A binder at this site must satisfy the backbone hydrogen-bonding groups of an exposed strand while covering nonpolar side chains bordered by charged ones. The target is a universal stress protein from Candidatus Binatus sp., and the binder is a 63-residue minibinder. All structures and changes in binding described here are predictions, not measurements.

Target: MAQFKKILCPVDFDESSLLALRLAAELAQERKANLYLLHVVAIPPGPEVALPFGKMEAAARTRLERLARQKVKGKARYEIEVMMGDPGVEVLQAAKRLGADLIVMATHGRKGLRRLVLGSVAEYVVREAPCPVLTVKPKGPAPKSAPSRPAKKQQA

Starting binder: MKKRKVELVEVSYVKDRLIVDVYDPEDGERFRFAAKKEEGITLEDIKELLESAGLDVEELEEE

In silico complex, binder last:
């Protein structure tokens, strides 16, 4: 039987990942699990541009520490990690290294927000993860297979 | 800890995975749990997990 005692939550600081973090914190609190917050600073493919990796990592860490203090402190034991690299790869490596038994993450990419970053990170993680994955998508139309009250289309 | 009723949208077994979709009509949030068959996780385990986060999973009249 799964224990769900080590929960990994990737955070991208967008609305979807903040929703995932809230859920992960509630789960960690109720199950008395350790919560691991991970942010991956994605390295853009392509041009050889000198990137200030030290500043990028430090800024991400400061932001992640602040977020953890606001959303997790007092609810559950937590640790934070900031990695540089491919988000999907780093999430999987962290899950294995930490012995995570649950990953809680957003399915929503940045496609609808800023640029084409598909839900492919979540799909990759779901496919390859060594443990169950709980994905979260905020605000959207009701799914078509949901009981949507078809008889309500003409209520007056 | 406020409990919210959420709707069970779908339970499917695709290839080697159990996939459970849940919808929260109050906030419009959607949750998907995915686990490999070899992990031995049941629908009841998933319902218990979500209930510990205040999400009361409810099956509607058809499934």

The binder's third strand pairs with the target strand running from Val133 to Lys137, and its helix lies against the target's Leu23 and Leu27. Each candidate is compared with the parent, the best design so far.

## Candidate 1

Problem: What does L60Q do in a loop near the binder's C-terminus?

Solution: Predicted binding is about the same, so the parent stays. Neither leucine nor glutamine makes steady contact with the target.

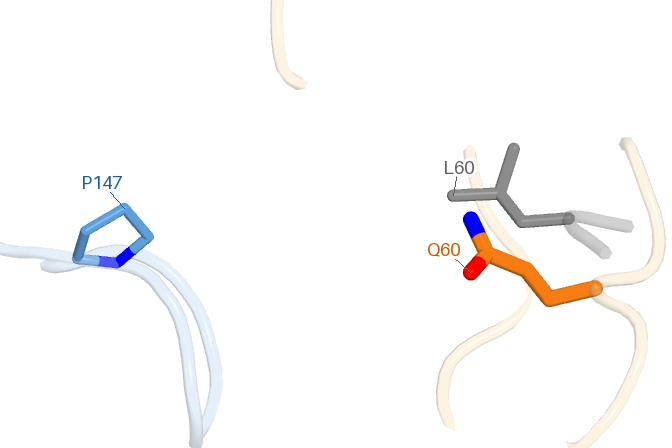
L60Q near the target's Pro147, with the old side chain gray, the new one orange and target residues blue. Dashes in these pictures mark polar contacts in a single prediction; the text counts only contacts that most of the models share.

## Candidate 2

Problem: How does E29I, in the third strand, affect binding?

Solution: The candidate is predicted to bind more tightly and becomes the parent. Both residues rest against the target's Leu19, but isoleucine offers it hydrocarbon in place of a charge, probably a better match. Its branched shape also suits a strand.

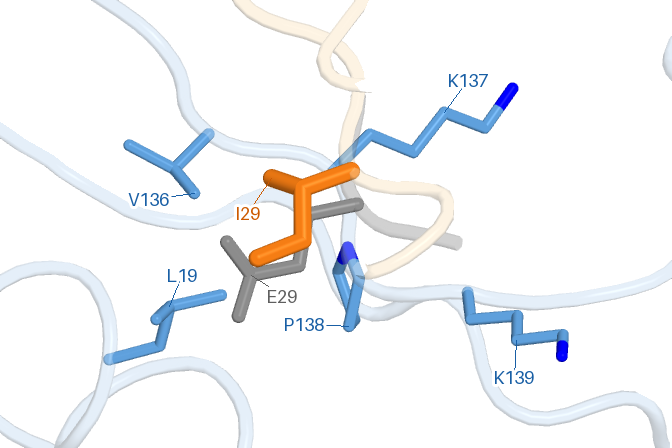
E29I with the target's Leu19 and Val136 to Lys139.

## Candidate 3

Problem: What follows from shortening a loop side chain with E26D?

Solution: The predicted effect is neutral, and the mutation is dropped. Neither acid has a lasting target contact. Elsewhere, the binder's Ser52 gains a hydrogen bond to the target's Arg31, without evident benefit.

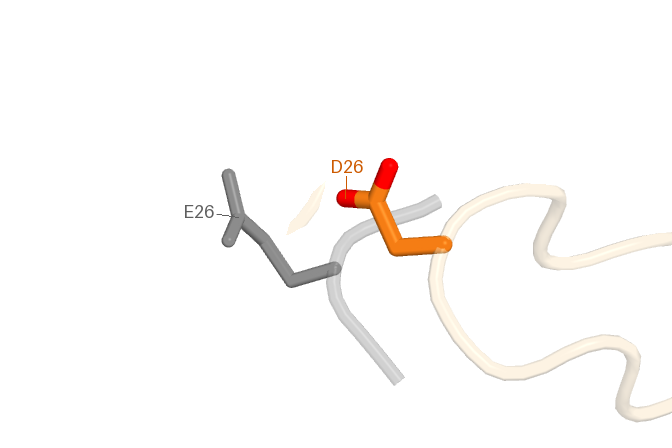
E26D, with no target residue near enough to draw.

## Candidate 4

Problem: What do M1K, R17A and I29L do together?

Solution: The modelled interaction gets weaker, so the parent stays. Lys1 loses methionine's contact with the target's Glu26. Ala17, in the second strand, cannot make arginine's hydrogen bonds to the backbone of the target's Val126 and Arg127. Leu29 still meets the target's Leu19 and adds Pro138. The lost contacts may be responsible, but no mutation is isolated.

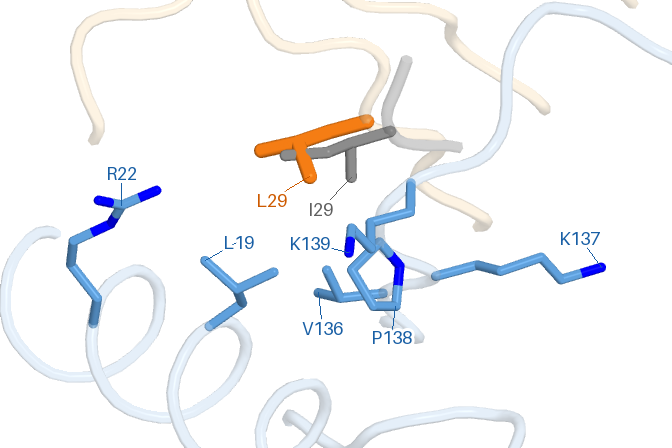
I29L with the target's Leu19, Arg22 and Pro138.

## Candidate 5

Problem: How does the binder fare with F33M and A34E in the third strand and A53K in the helix?

Solution: The modelled interface deteriorates, and all three are discarded. Phe33 covers the target's Phe4, Pro132 and Leu134, while methionine misses Leu134. Glu34 keeps its backbone pairing with the target's Val133 and touches Val126. Lys53 trades alanine's contact with the target's Leu27 for a salt bridge to Glu26. That bridge may not repay the lost nonpolar packing.

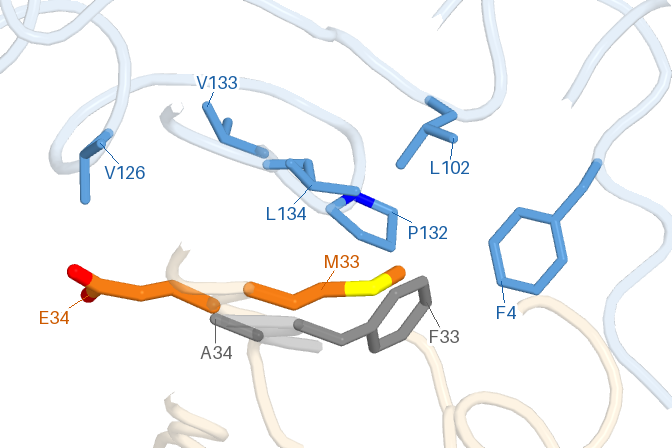
F33M and A34E with the target's Phe4, Val126 and Pro132 to Leu134.

## Candidate 6

Problem: What happens when D27R reverses a charge in a binder loop?

Solution: The predicted effect is negative, so the parent stays. Aspartate only grazes the target's Lys139, whereas arginine brings a positive charge close to the target's Arg22. Repulsion is the likely cause.

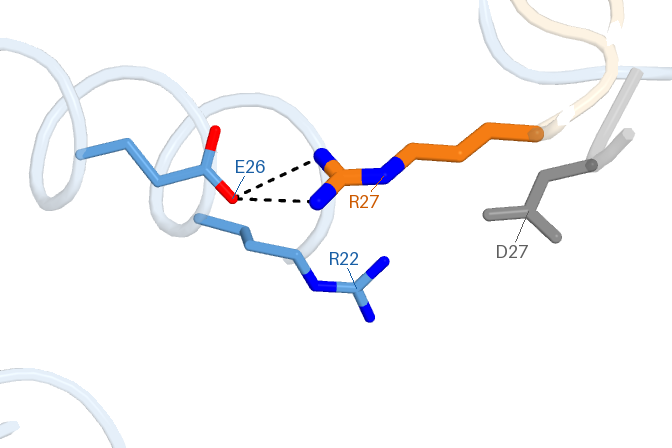
D27R with the target's Arg22 and Glu26.

## Candidate 7

Problem: What comes of pairing F33L with the helix mutation E48L?

Solution: This candidate is predicted to bind more weakly and is set aside. Leu33 reaches the target's Leu134 but not Phe4 or Pro132, suggesting that it covers the patch less well than a ring. Leu48 loses glutamate's faint contact with the target's Arg31, as Leu49 loses its packing there, so the cost may be shared.

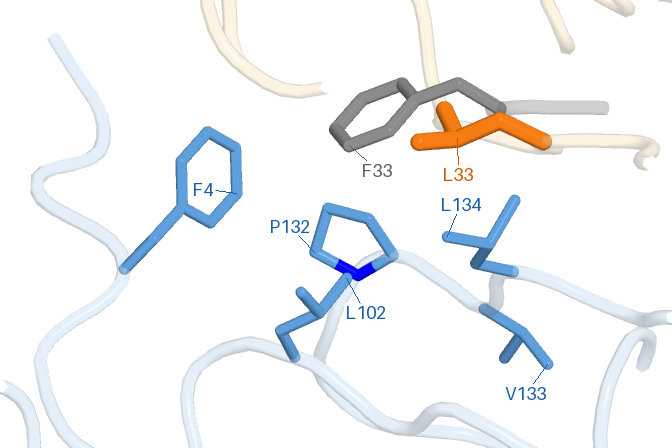
F33L with the target's Phe4, Pro132 and Leu134.

## Candidate 8

Problem: How does the third strand respond to R32S?

Solution: The modelled interaction is essentially unchanged, and the parent stays. Serine keeps the hydrogen bonds to the target's Thr135. These use the binder's backbone, which probably explains the tolerance.

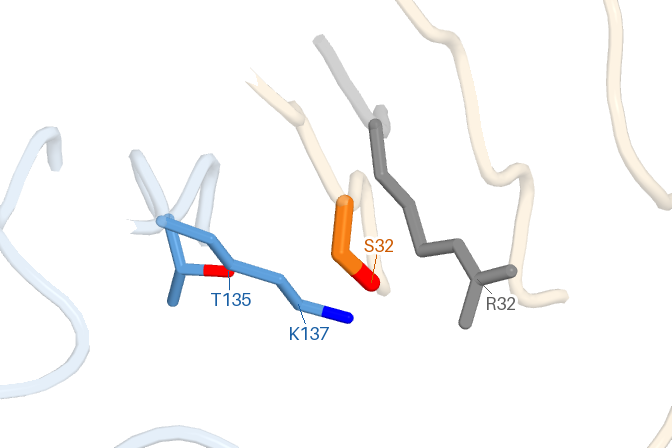
R32S with the target's Thr135 and Lys137.

## Candidate 9

Problem: What does G28E do at the start of that strand?

Solution: Predicted binding holds level, so the mutation is not kept. Glycine brushes the target's Lys137 to Lys139, while Glu28 forms a backbone hydrogen bond with Lys139. An extra bond need not bring a gain, perhaps because water satisfies these groups just as well.

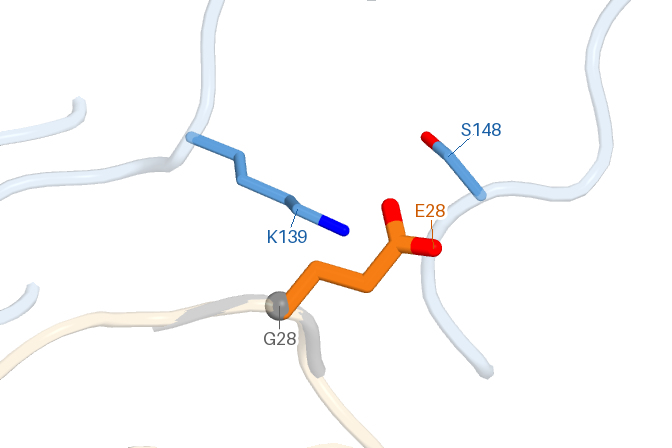
G28E with the target's Lys139 and Ser148, the old binder overlaid on the new pose.

## Candidate 10

Problem: What is the effect of F33Q with the loop mutation I41M?

Solution: The predicted effect is strongly negative, and both are rejected. In the parent, Phe33 covers the target's Phe4, Pro132 and Leu134, and Ile41 lightly touches the first two. The candidate cannot be placed reliably, so its contacts are unknown. A polar amide on that greasy patch is a plausible cause, though I41M may contribute.

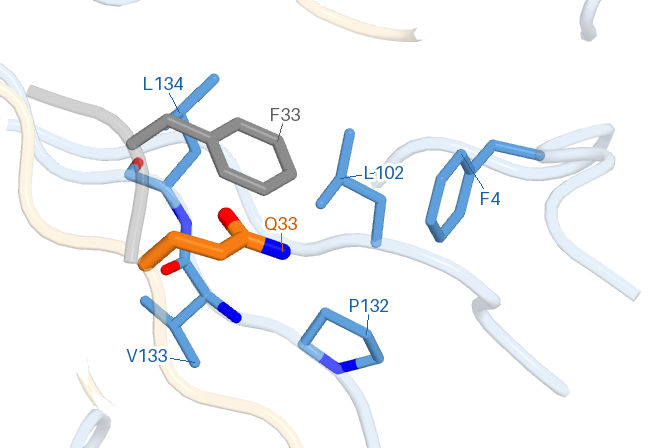
F33Q with the target's Phe4, Pro132 and Leu134.

## Candidate 11

Problem: How do D27T in the loop and F31Y in the third strand change matters?

Solution: The modelled interface improves, and both pass into the new parent. Thr27, like aspartate, only skims the target's Lys139. Tyr31 keeps an aromatic ring against the target's Leu23 and Val136. Elsewhere, the binder's Ile41 settles against Phe4, and Ser52 hydrogen-bonds to Arg31. The mutated residues keep their partners, so the contacts do not reveal which helps.

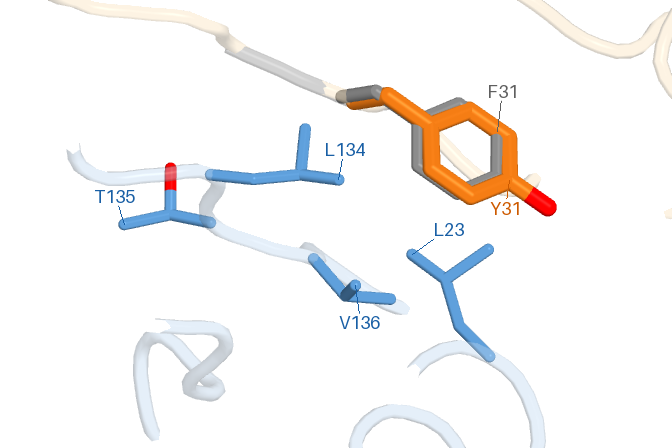
F31Y with the target's Leu23 and Leu134 to Val136.

## Candidate 12

Problem: What results from combining E39L, D45E and D56K?

Solution: The modelled interaction gets stronger, and all three are carried forward. In a loop, Glu39 touches the target's Cys131 and Pro132, and leucine keeps only Pro132. Glu45, in the helix, newly grazes the target's Met1, while position 56 in the fourth strand remains out of contact. A nonpolar neighbor may suit the proline, but this is uncertain, and the gain comes despite Phe33 losing Leu134 and Ile41 losing Phe4.

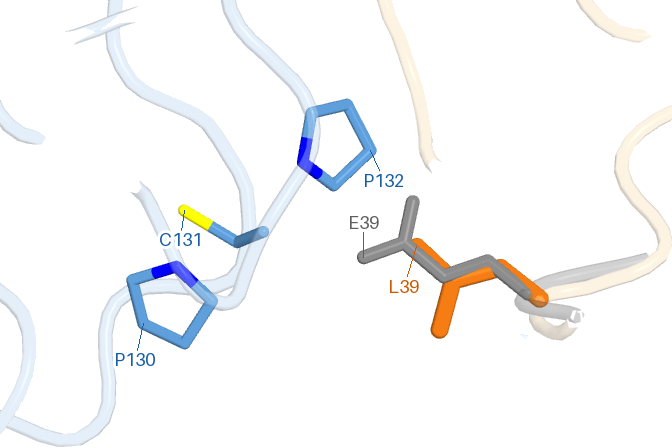
E39L with the target's Pro130, Cys131 and Pro132.

## Candidate 13

Problem: What do V14K, R30S and E63Q do as a group?

Solution: There is no clear predicted change, and the parent stays. Binder positions 14 and 63 have no steady target contacts before or after. Ser30 preserves arginine's backbone pairing with the target's Lys137, which needs no particular side-chain group.

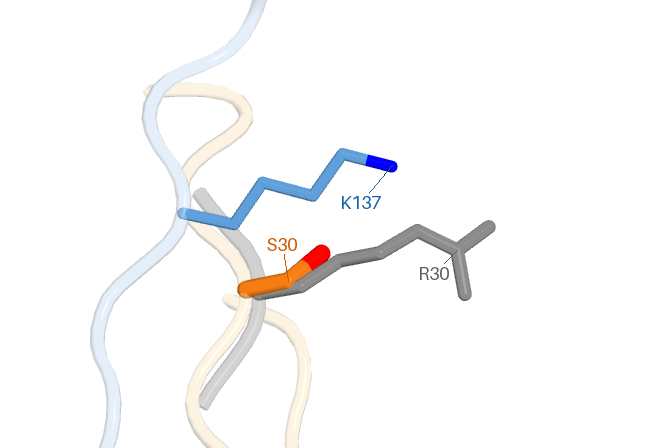
R30S with the target's Lys137.

## Candidate 14

Problem: How does the interface take I41L and A53L?

Solution: The binder is predicted to bind more weakly, so neither is kept. Leu41 adds the target's Phe4 to its Pro132 contact. Leu53 touches the target's Leu23 and Glu26 as well as alanine's partner Leu27, but the binder's Leu50 loses Leu134. Extra bulk may displace the helix, although the two mutations are not separated.

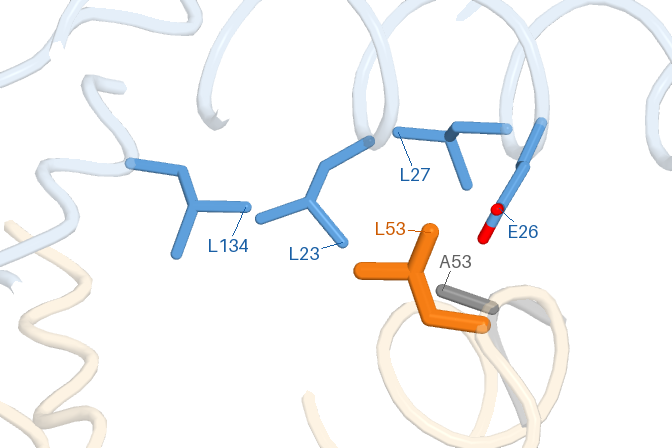
A53L with the target's Leu23, Glu26, Leu27 and Leu134, the old binder overlaid on the new pose.

## Candidate 15

Problem: What does an aromatic ring do in the third strand with R32Y?

Solution: The predicted effect is neutral, and the parent stays. Tyrosine keeps the backbone pairing with the target's Thr135 and reaches Leu116 and Leu118. The added packing brings no apparent reward, consistent with the backbone mattering most here.

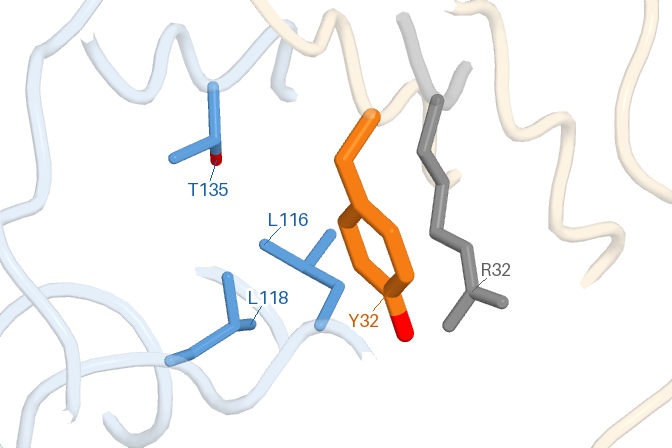
R32Y with the target's Leu116, Leu118 and Thr135.

## Candidate 16

Problem: What happens when E26D accompanies L55G in the fourth strand?

Solution: The modelled interface deteriorates sharply, and the pair is discarded. Binder position 26 stays out of contact, and Gly55 loses only leucine's marginal touch on the target's Leu23. That seems too little to explain the drop. Glycine may instead loosen the binder's fold by removing packing and adding flexibility.

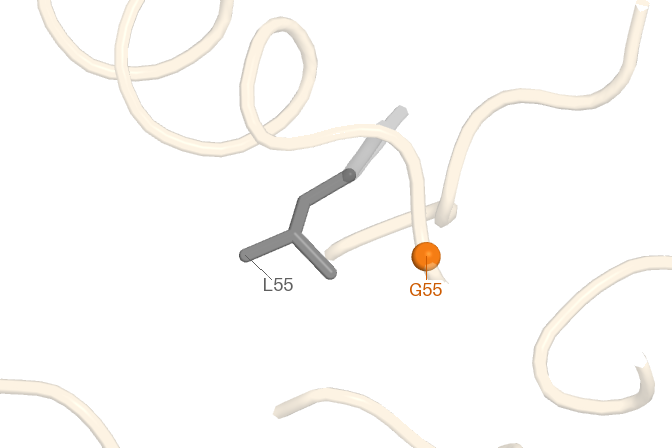
L55G, with the old binder overlaid on the new pose and no target residue near enough to draw.

## Candidate 17

Problem: What does E26D do alone in the current parent?

Solution: Predicted binding is about the same, so the parent stays. Again, neither acid holds a target contact. This points to L55G as the source of the previous candidate's loss.

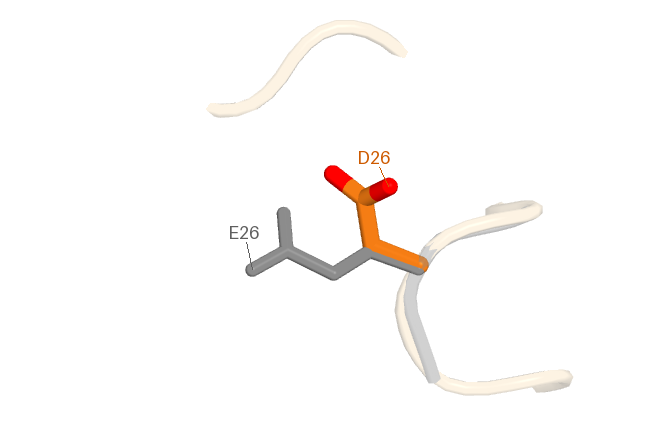
E26D, with the old binder overlaid on the new pose and no target residue within drawing range.

## Candidate 18

Problem: What is the combined effect of R17L, R30S and the helix mutation S52E?

Solution: The modelled interaction holds steady, and the parent is retained. Leu17 gives up arginine's hydrogen bonds and only brushes the target's Val126. Ser30 keeps its backbone pairing. Glu52 replaces serine's hydrogen bond to the target's Arg31 with a salt bridge. Either a gain offsets a loss, or the Arg17 bonds matter little.

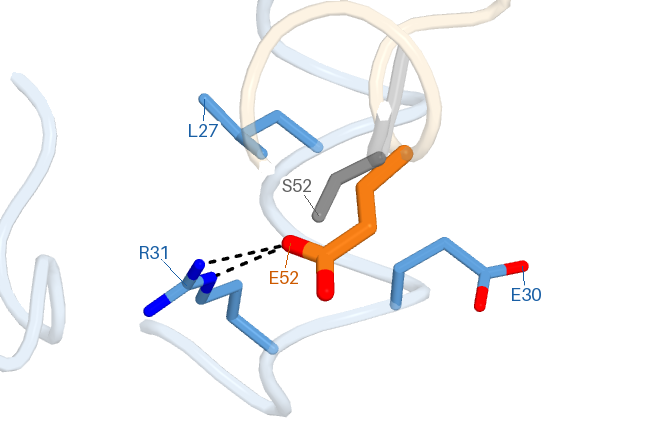
S52E with the target's Leu27, Glu30 and Arg31.

## What the target wants

The best design is candidate 12, which carries D27T, E29I, F31Y, E39L, D45E and D56K. It has a confidently modelled interface and is predicted to bind far more tightly than the start.

Final binder: MKKRKVELVEVSYVKDRLIVDVYDPETGIRYRFAAKKELGITLEEIKELLESAGLKVEELEEE

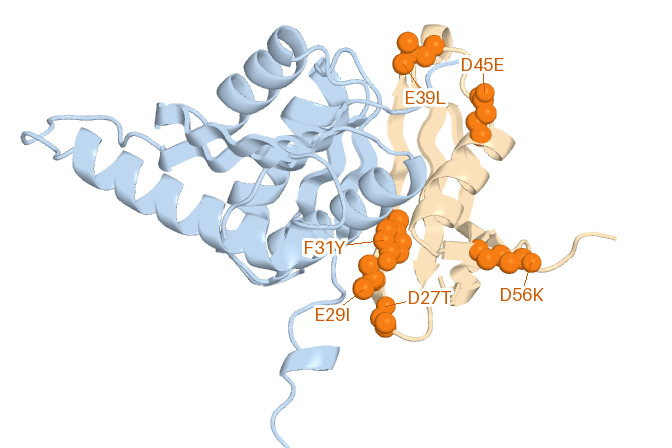
The final complex, with the target pale blue, the binder pale orange and side chains that differ from the start as orange spheres.

The predictions favor a binder strand whose positions 30, 32 and 34 pair with the backbone of the target's Lys137, Thr135 and Val133. Side chains at 30 and 32 can vary. The intervening positions call for nonpolar packing: Ile29 on the target's Leu19, an aromatic ring at 31 on Leu23 and Val136, and Phe33 on Phe4 and Pro132. Every candidate replacing Phe33 fares worse, though each carries other mutations.

Around this strand, the favored design covers the target's Pro132 with Ala35, Leu39 and Ile41. Its helix places Leu49 and Leu50 on the nonpolar surface, a small Ala53 against the target's Leu27, and a polar residue at 52 beside Arg31. Arg17 bonds to the target's backbone but may be replaceable.

The predictions argue against a positive charge at binder position 27, glycine at 55 and, less certainly, a polar residue at 33 or bulk at 53.